The surface this binder covers is built mainly from beta strands, together with some loops and a short stretch of helix. It belongs to the phosphatidylglycerol/phosphatidylinositol transfer protein from Mucoromycotina, and the design is a helical minibinder of 77 residues. Every structure and every effect on binding described here is computed, not measured.

Target sequence: MRLWVVLALVAYASALPVQDFFGGTIQSESITICGTEDDLLSIEHINLYPDPPVKGETLSVDFKGYLKETVEEGAYVDVLVKYGVVKILQKRFDLCEQAGQVNKSCPVEKGDFTIDKDVDLPKEIPPGRYTVNARVMTKDNEQITCINGLVNFPR

Starting binder: SNNSSGGSFILFFIAIIMVITALIVAESDDVDDEIIEYALRALDSAKKIAKKNGIDDPDFRKAVEKAEKIAKKKKSS

This is the structural model for those sequences.
Amino acid sequence: MRLWVVLALVAYASALPVQDFFGGTIQSESITICGTEDDLLSIEHINLYPDPPVKGETLSVDFKGYLKETVEEGAYVDVLVKYGVVKILQKRFDLCEQAGQVNKSCPVEKGDFTIDKDVDLPKEIPPGRYTVNARVMTKDNEQITCINGLVNFPR
Amino acid sequence: SNNSSGGSFILFFIAIIMVITALIVAESDDVDDEIIEYALRALDSAKKIAKKNGIDDPDFRKAVEKAEKIAKKKKSS
Repeated sequence: MRLWVVLALVAYASALPVQDFFGGTIQSESITICGTEDDLLSIEHINLYPDPPVKGETLSVDFKGYLKETVEEGAYVDVLVKYGVVKILQKRFDLCEQAGQVNKSCPVEKGDFTIDKDVDLPKEIPPGRYTVNARVMTKDNEQITCINGLVNFPR
Repeated sequence: SNNSSGGSFILFFIAIIMVITALIVAESDDVDDEIIEYALRALDSAKKIAKKNGIDDPDFRKAVEKAEKIAKKKKSS
């Protein structure tokens, strides 16, 4: 087999969804899912309007998924935010304490799960590359979901 | 399903990120006046977000004051 035929096959294979090896299915330009099919929340879509987000504009988030098991009190979210390579926030949040922010309450019942939320982004967000990892867990340390965000704010 | 009254924690979270980022910028050795001005504007915006959402956290205020002092000192040096 000729060498350039092998190179062509490698190039063709690398056009496959490499994101599955790096932790998720791409749902938008700014959002990837870093979870697995064993996650308790099966994500149908996460849509951002605009995508990528624009500072000084309203960001609309449209989330749809399916929750395989009821989520009870004691669930948590581990959040890591970086500015460039520098960790600027690493904190665990109680999920049920924050659920009211999206008009949810615990227990979050098994079944169809939707969030529609608008956030007014301030225009004074310092320019740079921001990454966010959010890992959502039950009280028994079973993964509900894992989401990565990547946003570059110019200027 | 709203929407409106449920937004204060998310905006406060953004304000905290803005303050911490502004501190990192203000403490950096290789910043020019334009970047310091961005940091000062970010801090002012973070204060307004906290006030608009009824957030009166002493640790937040102390962090903002520290960052402003550092940034203003670099601007005048």

Each round makes one or more replacements in the running best, which at first is the starting design. That design has no reliably predicted position on the target.

Round 1 tries I17V+T21V+Y38A, which comes out behind in the prediction. It shortens one side chain and removes a hydroxyl in the binder's first helix, and strips an aromatic ring from the second. Neither version docks convincingly, so the loss cannot be traced to a contact or a single replacement.

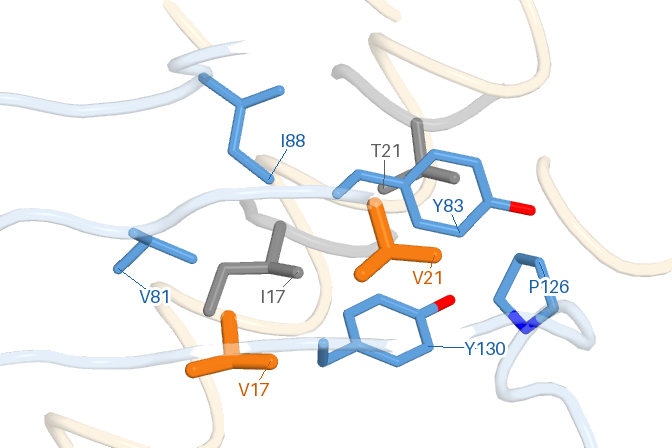
T21V and I17V near target V81, Y83, I88, P126 and Y130, with old side chains in gray, new ones in orange and target residues in blue. In every panel, a dashed line is a polar contact in that particular model; the description keeps to bonds found in a majority of the models.

In round 2, F13W leaves the modelled interaction about the same. The larger ring on the first helix offers more hydrophobic surface, but the binder's placement remains uncertain, and the running best keeps F13.

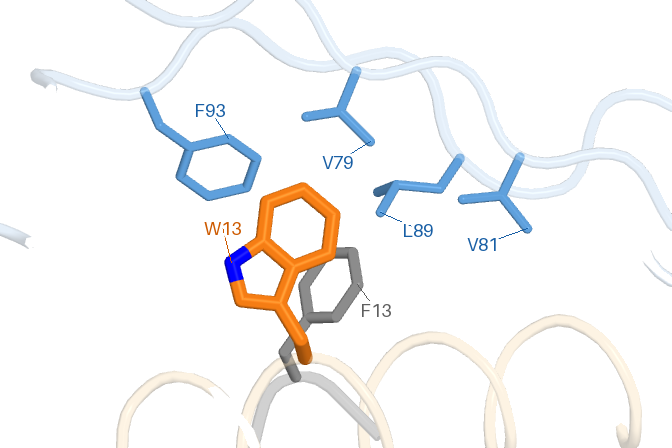
F13W with target V79, V81, L89 and F93.

Round 3 brings N3S+F9Y+I49E, and the result is inferior by the score. Besides altering the binder's N-terminal loop, it adds a hydroxyl to the first helix and puts a charge in place of a hydrophobic side chain on the second. There are no dependable contacts to explain the drop.

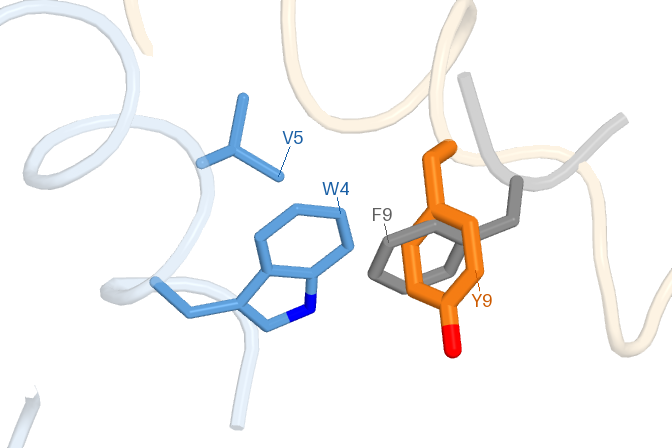
F9Y with target W4 and V5, the old binder laid onto the new pose.

I14K, in round 4, is predicted to be damaging. Lysine introduces a charge into a very hydrophobic stretch of the binder's first helix. The position may need to stay nonpolar, though that is only an inference when neither complex is well defined.

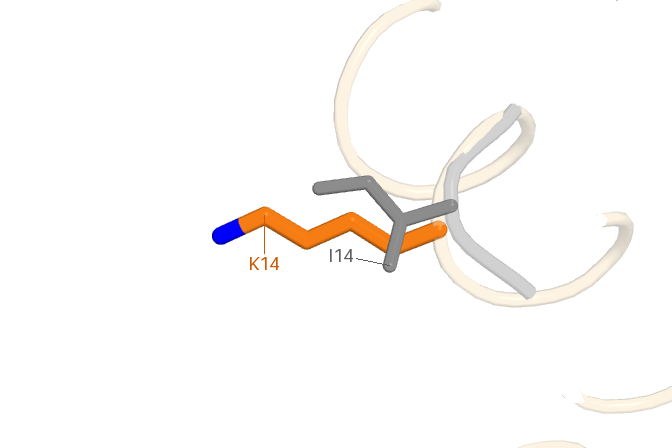
I14K, with the old binder laid onto the new pose and no target residue near enough to draw.

With A42N in round 5, the modelled interaction gets weaker. Asparagine is larger and more polar than alanine and less suited to a helix. Any of these could matter in the binder's second helix, but the docking is too uncertain to say which.

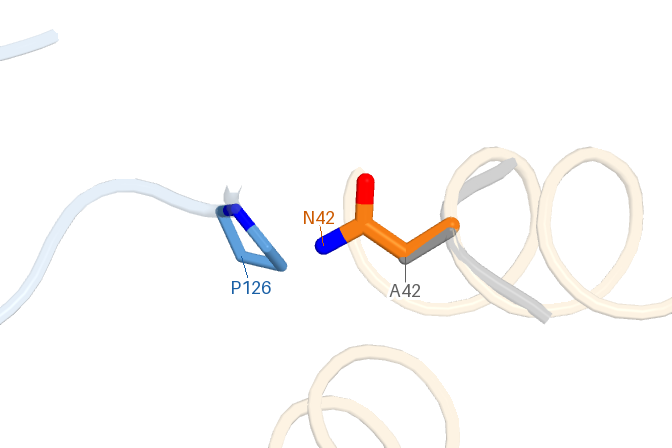
A42N with target P126, the old binder superposed on the new pose.

Round 6 tests N2H+I49L and falls behind in the prediction. One replacement is in the binder's N-terminal loop, and the other only changes the branching of a side chain on the second helix. The binder still has no settled position, so the cause stays open.

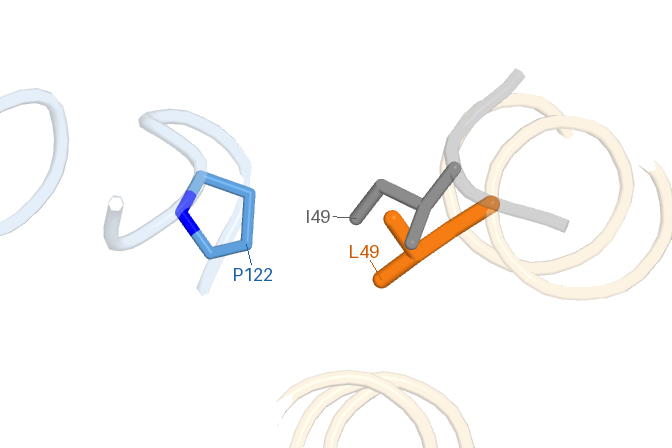
I49L beside target P122.

Round 7, S1N+M18L, is inferior by the score. It changes the binder's first residue and trades a flexible methionine on the first helix for a branched leucine. No trustworthy contacts account for the result, and the starting design remains the running best.

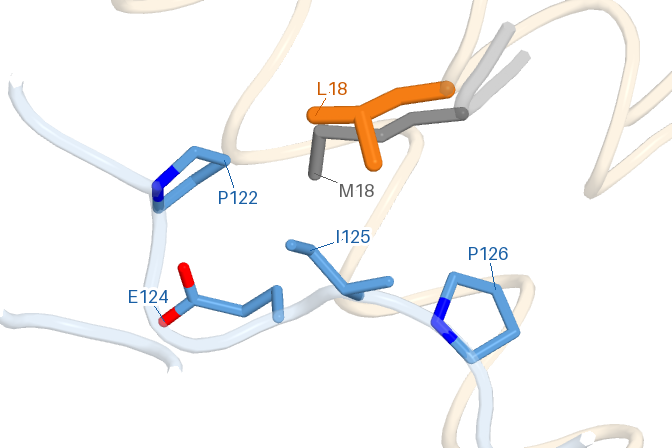
M18L with target P122, E124, I125 and P126.

Round 8 makes I16K, and the modelled interaction gets stronger. The binder now has a credible placement, with K16 on its first helix close to target K91. Like charges should repel, so this contact does not explain the gain. Possibly a charge on such a greasy helix helps define which face turns toward the target. I16K enters the running best.

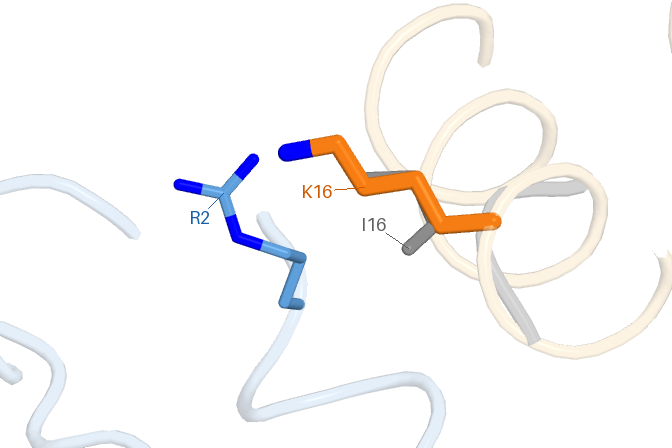
I16K with target R2.

In round 9, V25A+I49V is predicted to be severely damaging. Beforehand, binder V25 on the first helix rests against target Y83, and binder I49 on the second against target P122. With both side chains shortened, the binder can no longer be placed reliably. Lost hydrophobic packing is a likely reason, although the two effects cannot be separated.

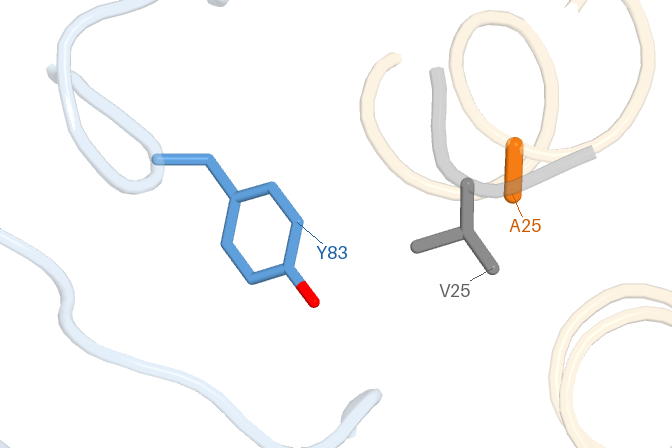
V25A beside target Y83.

Round 10 combines I10F+F12Y+S28R and comes out ahead in the prediction. On the first helix, binder I10 touches target V5 and V119, whereas F10 keeps V119 and lies against target Q101 and K117. Binder positions 12, in the same helix, and 28, in a loop, make no lasting target contact before or after. A broad ring spanning the target's helix and strand is a plausible source of the gain, but it is not tested alone. All three replacements carry forward.

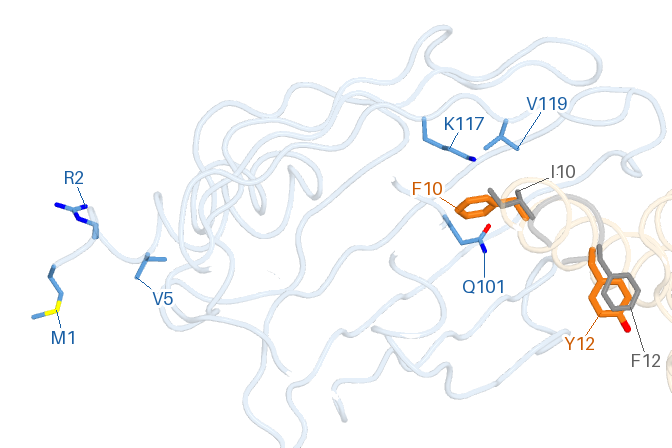
I10F and F12Y with target M1, R2, V5, Q101, K117 and V119.

With F9Y+K16M+I17F in round 11, the modelled interaction gets much weaker. In the running best, binder F9 sits against target F93, Q98 and Q101, binder K16 leans on target L89, and binder I17 fits among target V81, I88 and Y130. The variant loses its defined placement altogether. An added hydroxyl, a lost charge or a crowding ring could each be responsible, and removing the like-charge pairing with target K91 does not rescue the combination.

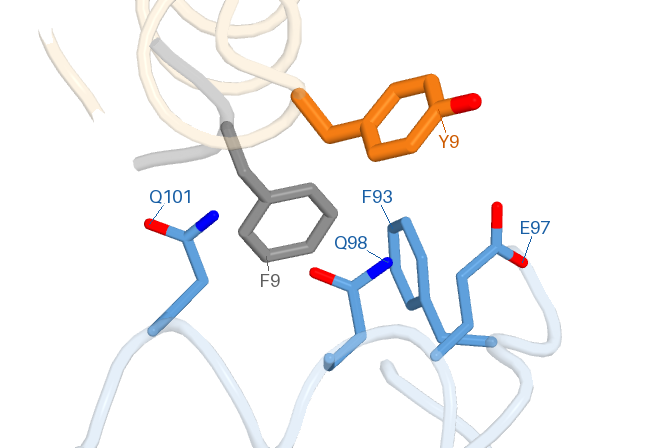
F9Y with target F93, E97, Q98 and Q101.

Round 12 introduces I35E+S45R, which is predicted to be advantageous. Both lie on the binder's second helix. S45 hydrogen bonds to target E124, and R45 forms a salt bridge instead while keeping the packing. Binder E35 lies against target R155 as the isoleucine does, but brings a complementary charge. Better charge matching with these target loops probably helps, and the pair joins the running best.

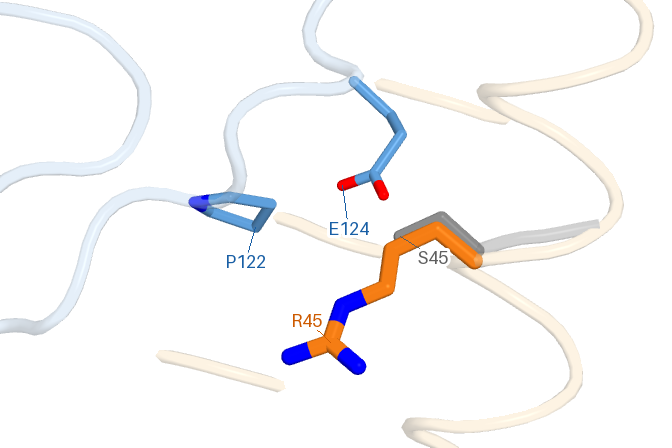
S45R with target P122 and E124.

In round 13, I20L+V25I is superior by the score. Binder L20 keeps the contact with target I88 and adds L89, while binder I25 keeps target Y83 and adds P126. These modest changes appear to fit the first helix more closely to the nonpolar surface. Elsewhere, binder I17 reaches target L89 and binder S8 and F9 gain backbone hydrogen bonds to target Q101, although binder D32 loses its salt bridge to target R155. Both replacements are kept.

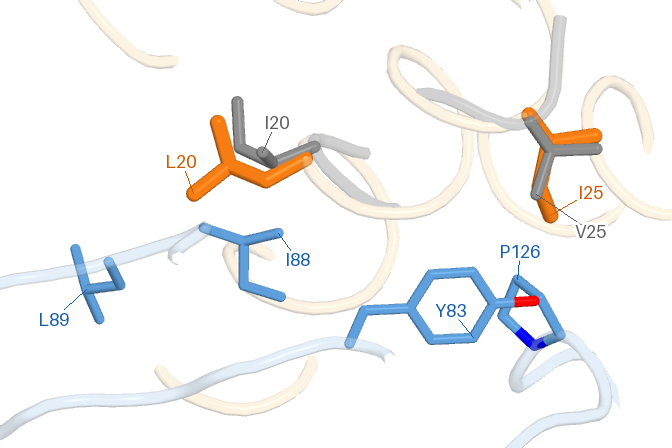
I20L and V25I with target Y83, I88, L89 and P126.

Round 14 tries F9V+E34P, and the modelled interaction weakens. The small valine touches only target Q98, giving up F93 and Q101, and the backbone hydrogen bonds from binder S8 and F9 disappear. Proline removes the salt bridge between binder E34 and target R155, and the one that neighbouring E35 makes in the running best goes too. Either site could account for the loss.

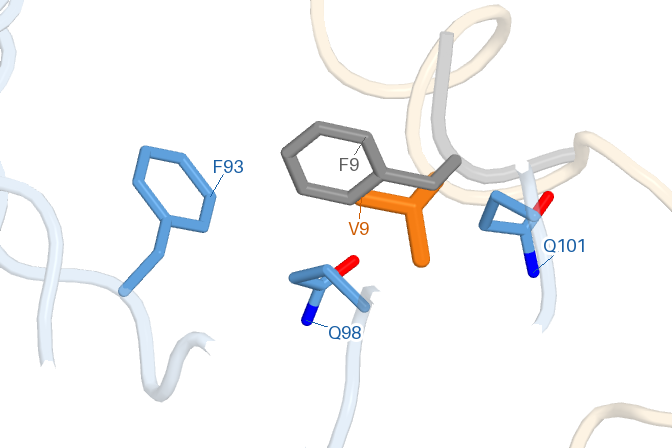
F9V with target F93, Q98 and Q101.

F9I+T21P+D59E, in round 15, comes out far behind in the prediction. Binder I9 retains only target F93. Binder P21 keeps the threonine's contacts with target Y83, P126 and Y130 and adds I88, but the whole binder shifts. Its S8 loses the bond to target Q101, and its F13 leaves target V79 and F93. Position 59, on the third helix, has no stable target contact in either form. Proline within the first helix is a natural suspect, though this round does not isolate it.

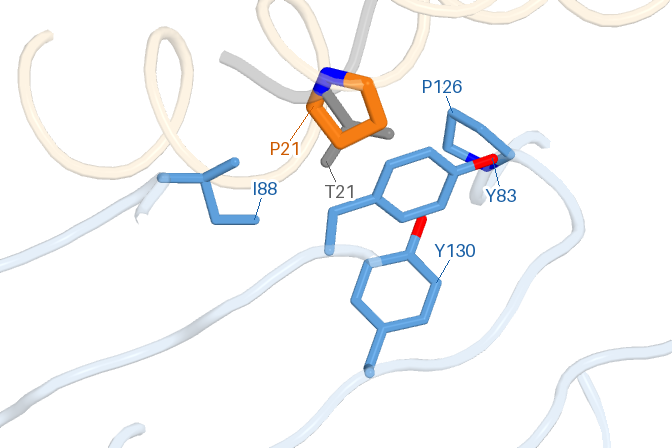
T21P with target Y83, I88, P126 and Y130.

Round 16 makes L11D+F13I, which is predicted to be tolerated, with no clear change. Binder L11 only grazes target D120, and D11 has no consistent partner. Binder I13 holds target F93 but lacks the ring's reach to V79 and L89. Backbone bonding to target Q101 moves from binder S8 and F9 to G6, and binder I17 loses target I88. The contacts do not clearly explain why this costs so little. The running best is unchanged.

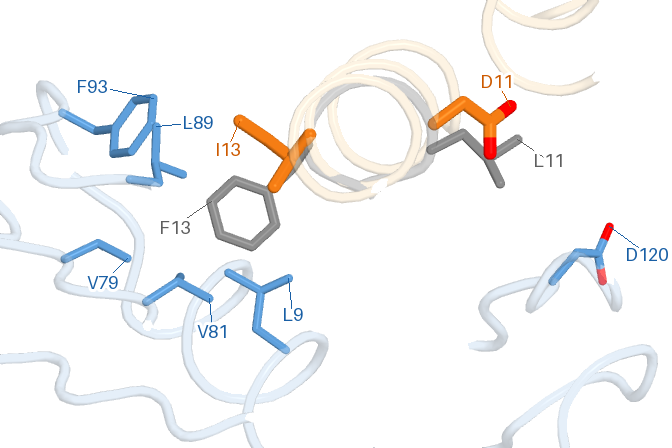
F13I and L11D with target L9, V79, V81, L89, F93 and D120.

In round 17, F9M+R45E is inferior by the score. Binder M9 touches only target Q101, and the backbone hydrogen bonds there are lost. Binder E45 still lies against target E124, but an acid now faces an acid and the salt bridge is gone. Binder F13 and I17 also lose target V79 and I88 respectively, while binder I49 gains target P122. Poorer packing and mismatched charge may both contribute.

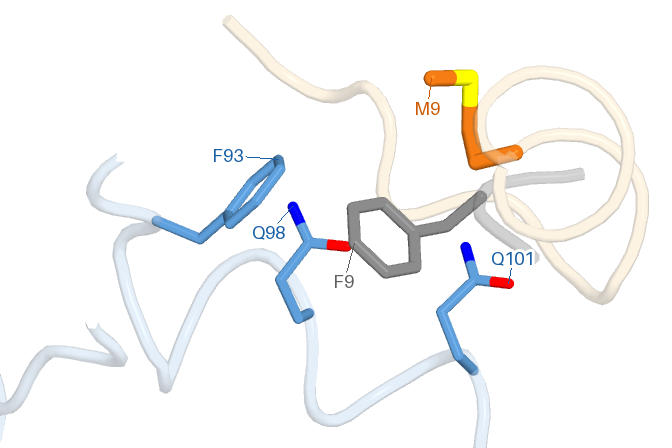
F9M with target F93, Q98 and Q101.

Round 18 tests F9L+Y38R, a pair predicted to be damaging. Binder L9 contacts target R2 and Q101 but not F93 or Q98, and the backbone bonds to Q101 again vanish. On the second helix, R38 keeps the tyrosine's contact with target P127 but puts a positive charge near target R155, which is probably unfavorable. Binder F10 and F13 pick up contacts with the target's N-terminal residues as F13 leaves target V79, apparently without making up the difference.

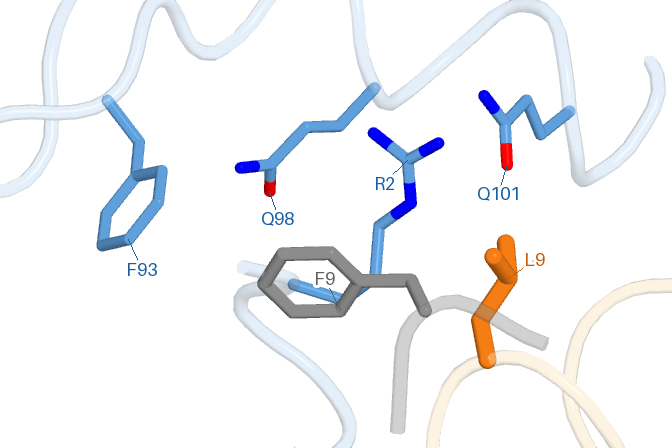
F9L with target R2, F93, Q98 and Q101.

Round 19 makes T21P alone, and the modelled interaction gets far weaker. The proline again touches target Y83, I88, P126 and Y130, yet the binder shifts, with its F9 leaving target Q101 and its I17 leaving target V81. Proline lacks the amide hydrogen that a helix uses for backbone bonding, so distortion of the first helix is the likely cause. This replacement is enough to produce a large drop like that of round 15.

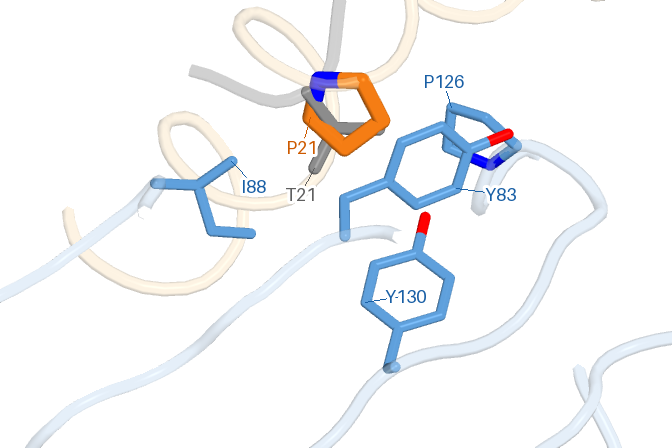
T21P beside target Y83, I88, P126 and Y130.

The best design overall is the one from round 13, which carries I10F+F12Y+I16K+I20L+V25I+S28R+I35E+S45R. It comes out far ahead of the start in the prediction, and its interface is modelled with confidence.

Final binder: SNNSSGGSFFLYFIAKIMVLTALIIAERDDVDDEEIEYALRALDRAKKIAKKNGIDDPDFRKAVEKAEKIAKKKKSS

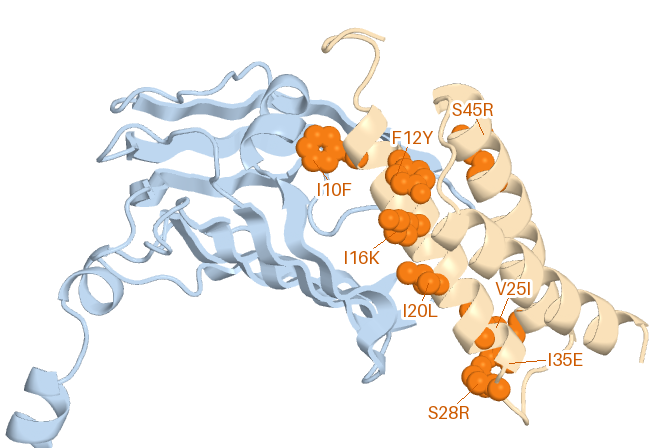
The whole final complex, with the target in pale blue, the binder in pale orange and side chains that differ from the start as orange spheres.

For this target, the predictions favor an unbroken helix with a broad hydrophobic face. At one end, aromatic binder F9 and F10 cover the area around target F93, Q101 and V119, supported by backbone hydrogen bonds to Q101. Every variant that replaces F9 falls behind, although each has other replacements too. Further along, nonpolar binder F13, I17, L20 and I24 cover the target's strands, with position 13 apparently accepting other large hydrophobic residues. Binder I14 and M18 meet the target loop at P122 and I125, and binder T21 and I25 sit against target Y83 and P126. Lysine is favored over isoleucine at binder position 16, for reasons its contacts do not reveal.

On the second helix, the predictions favor complementary charges: acids at binder positions 34 and 35 for target R155, and arginine at 45 for target E124. Between them, binder Y38 and the small A42 rest on target P127 and P126.

The clearest thing to avoid is proline at binder position 21. Lysine at 14 and asparagine at 42 are each predicted to hurt the starting design. Combined replacements also argue, less directly, against shrinking binder positions 25 and 49, placing an acid opposite target E124, or bringing a positive charge near target R155.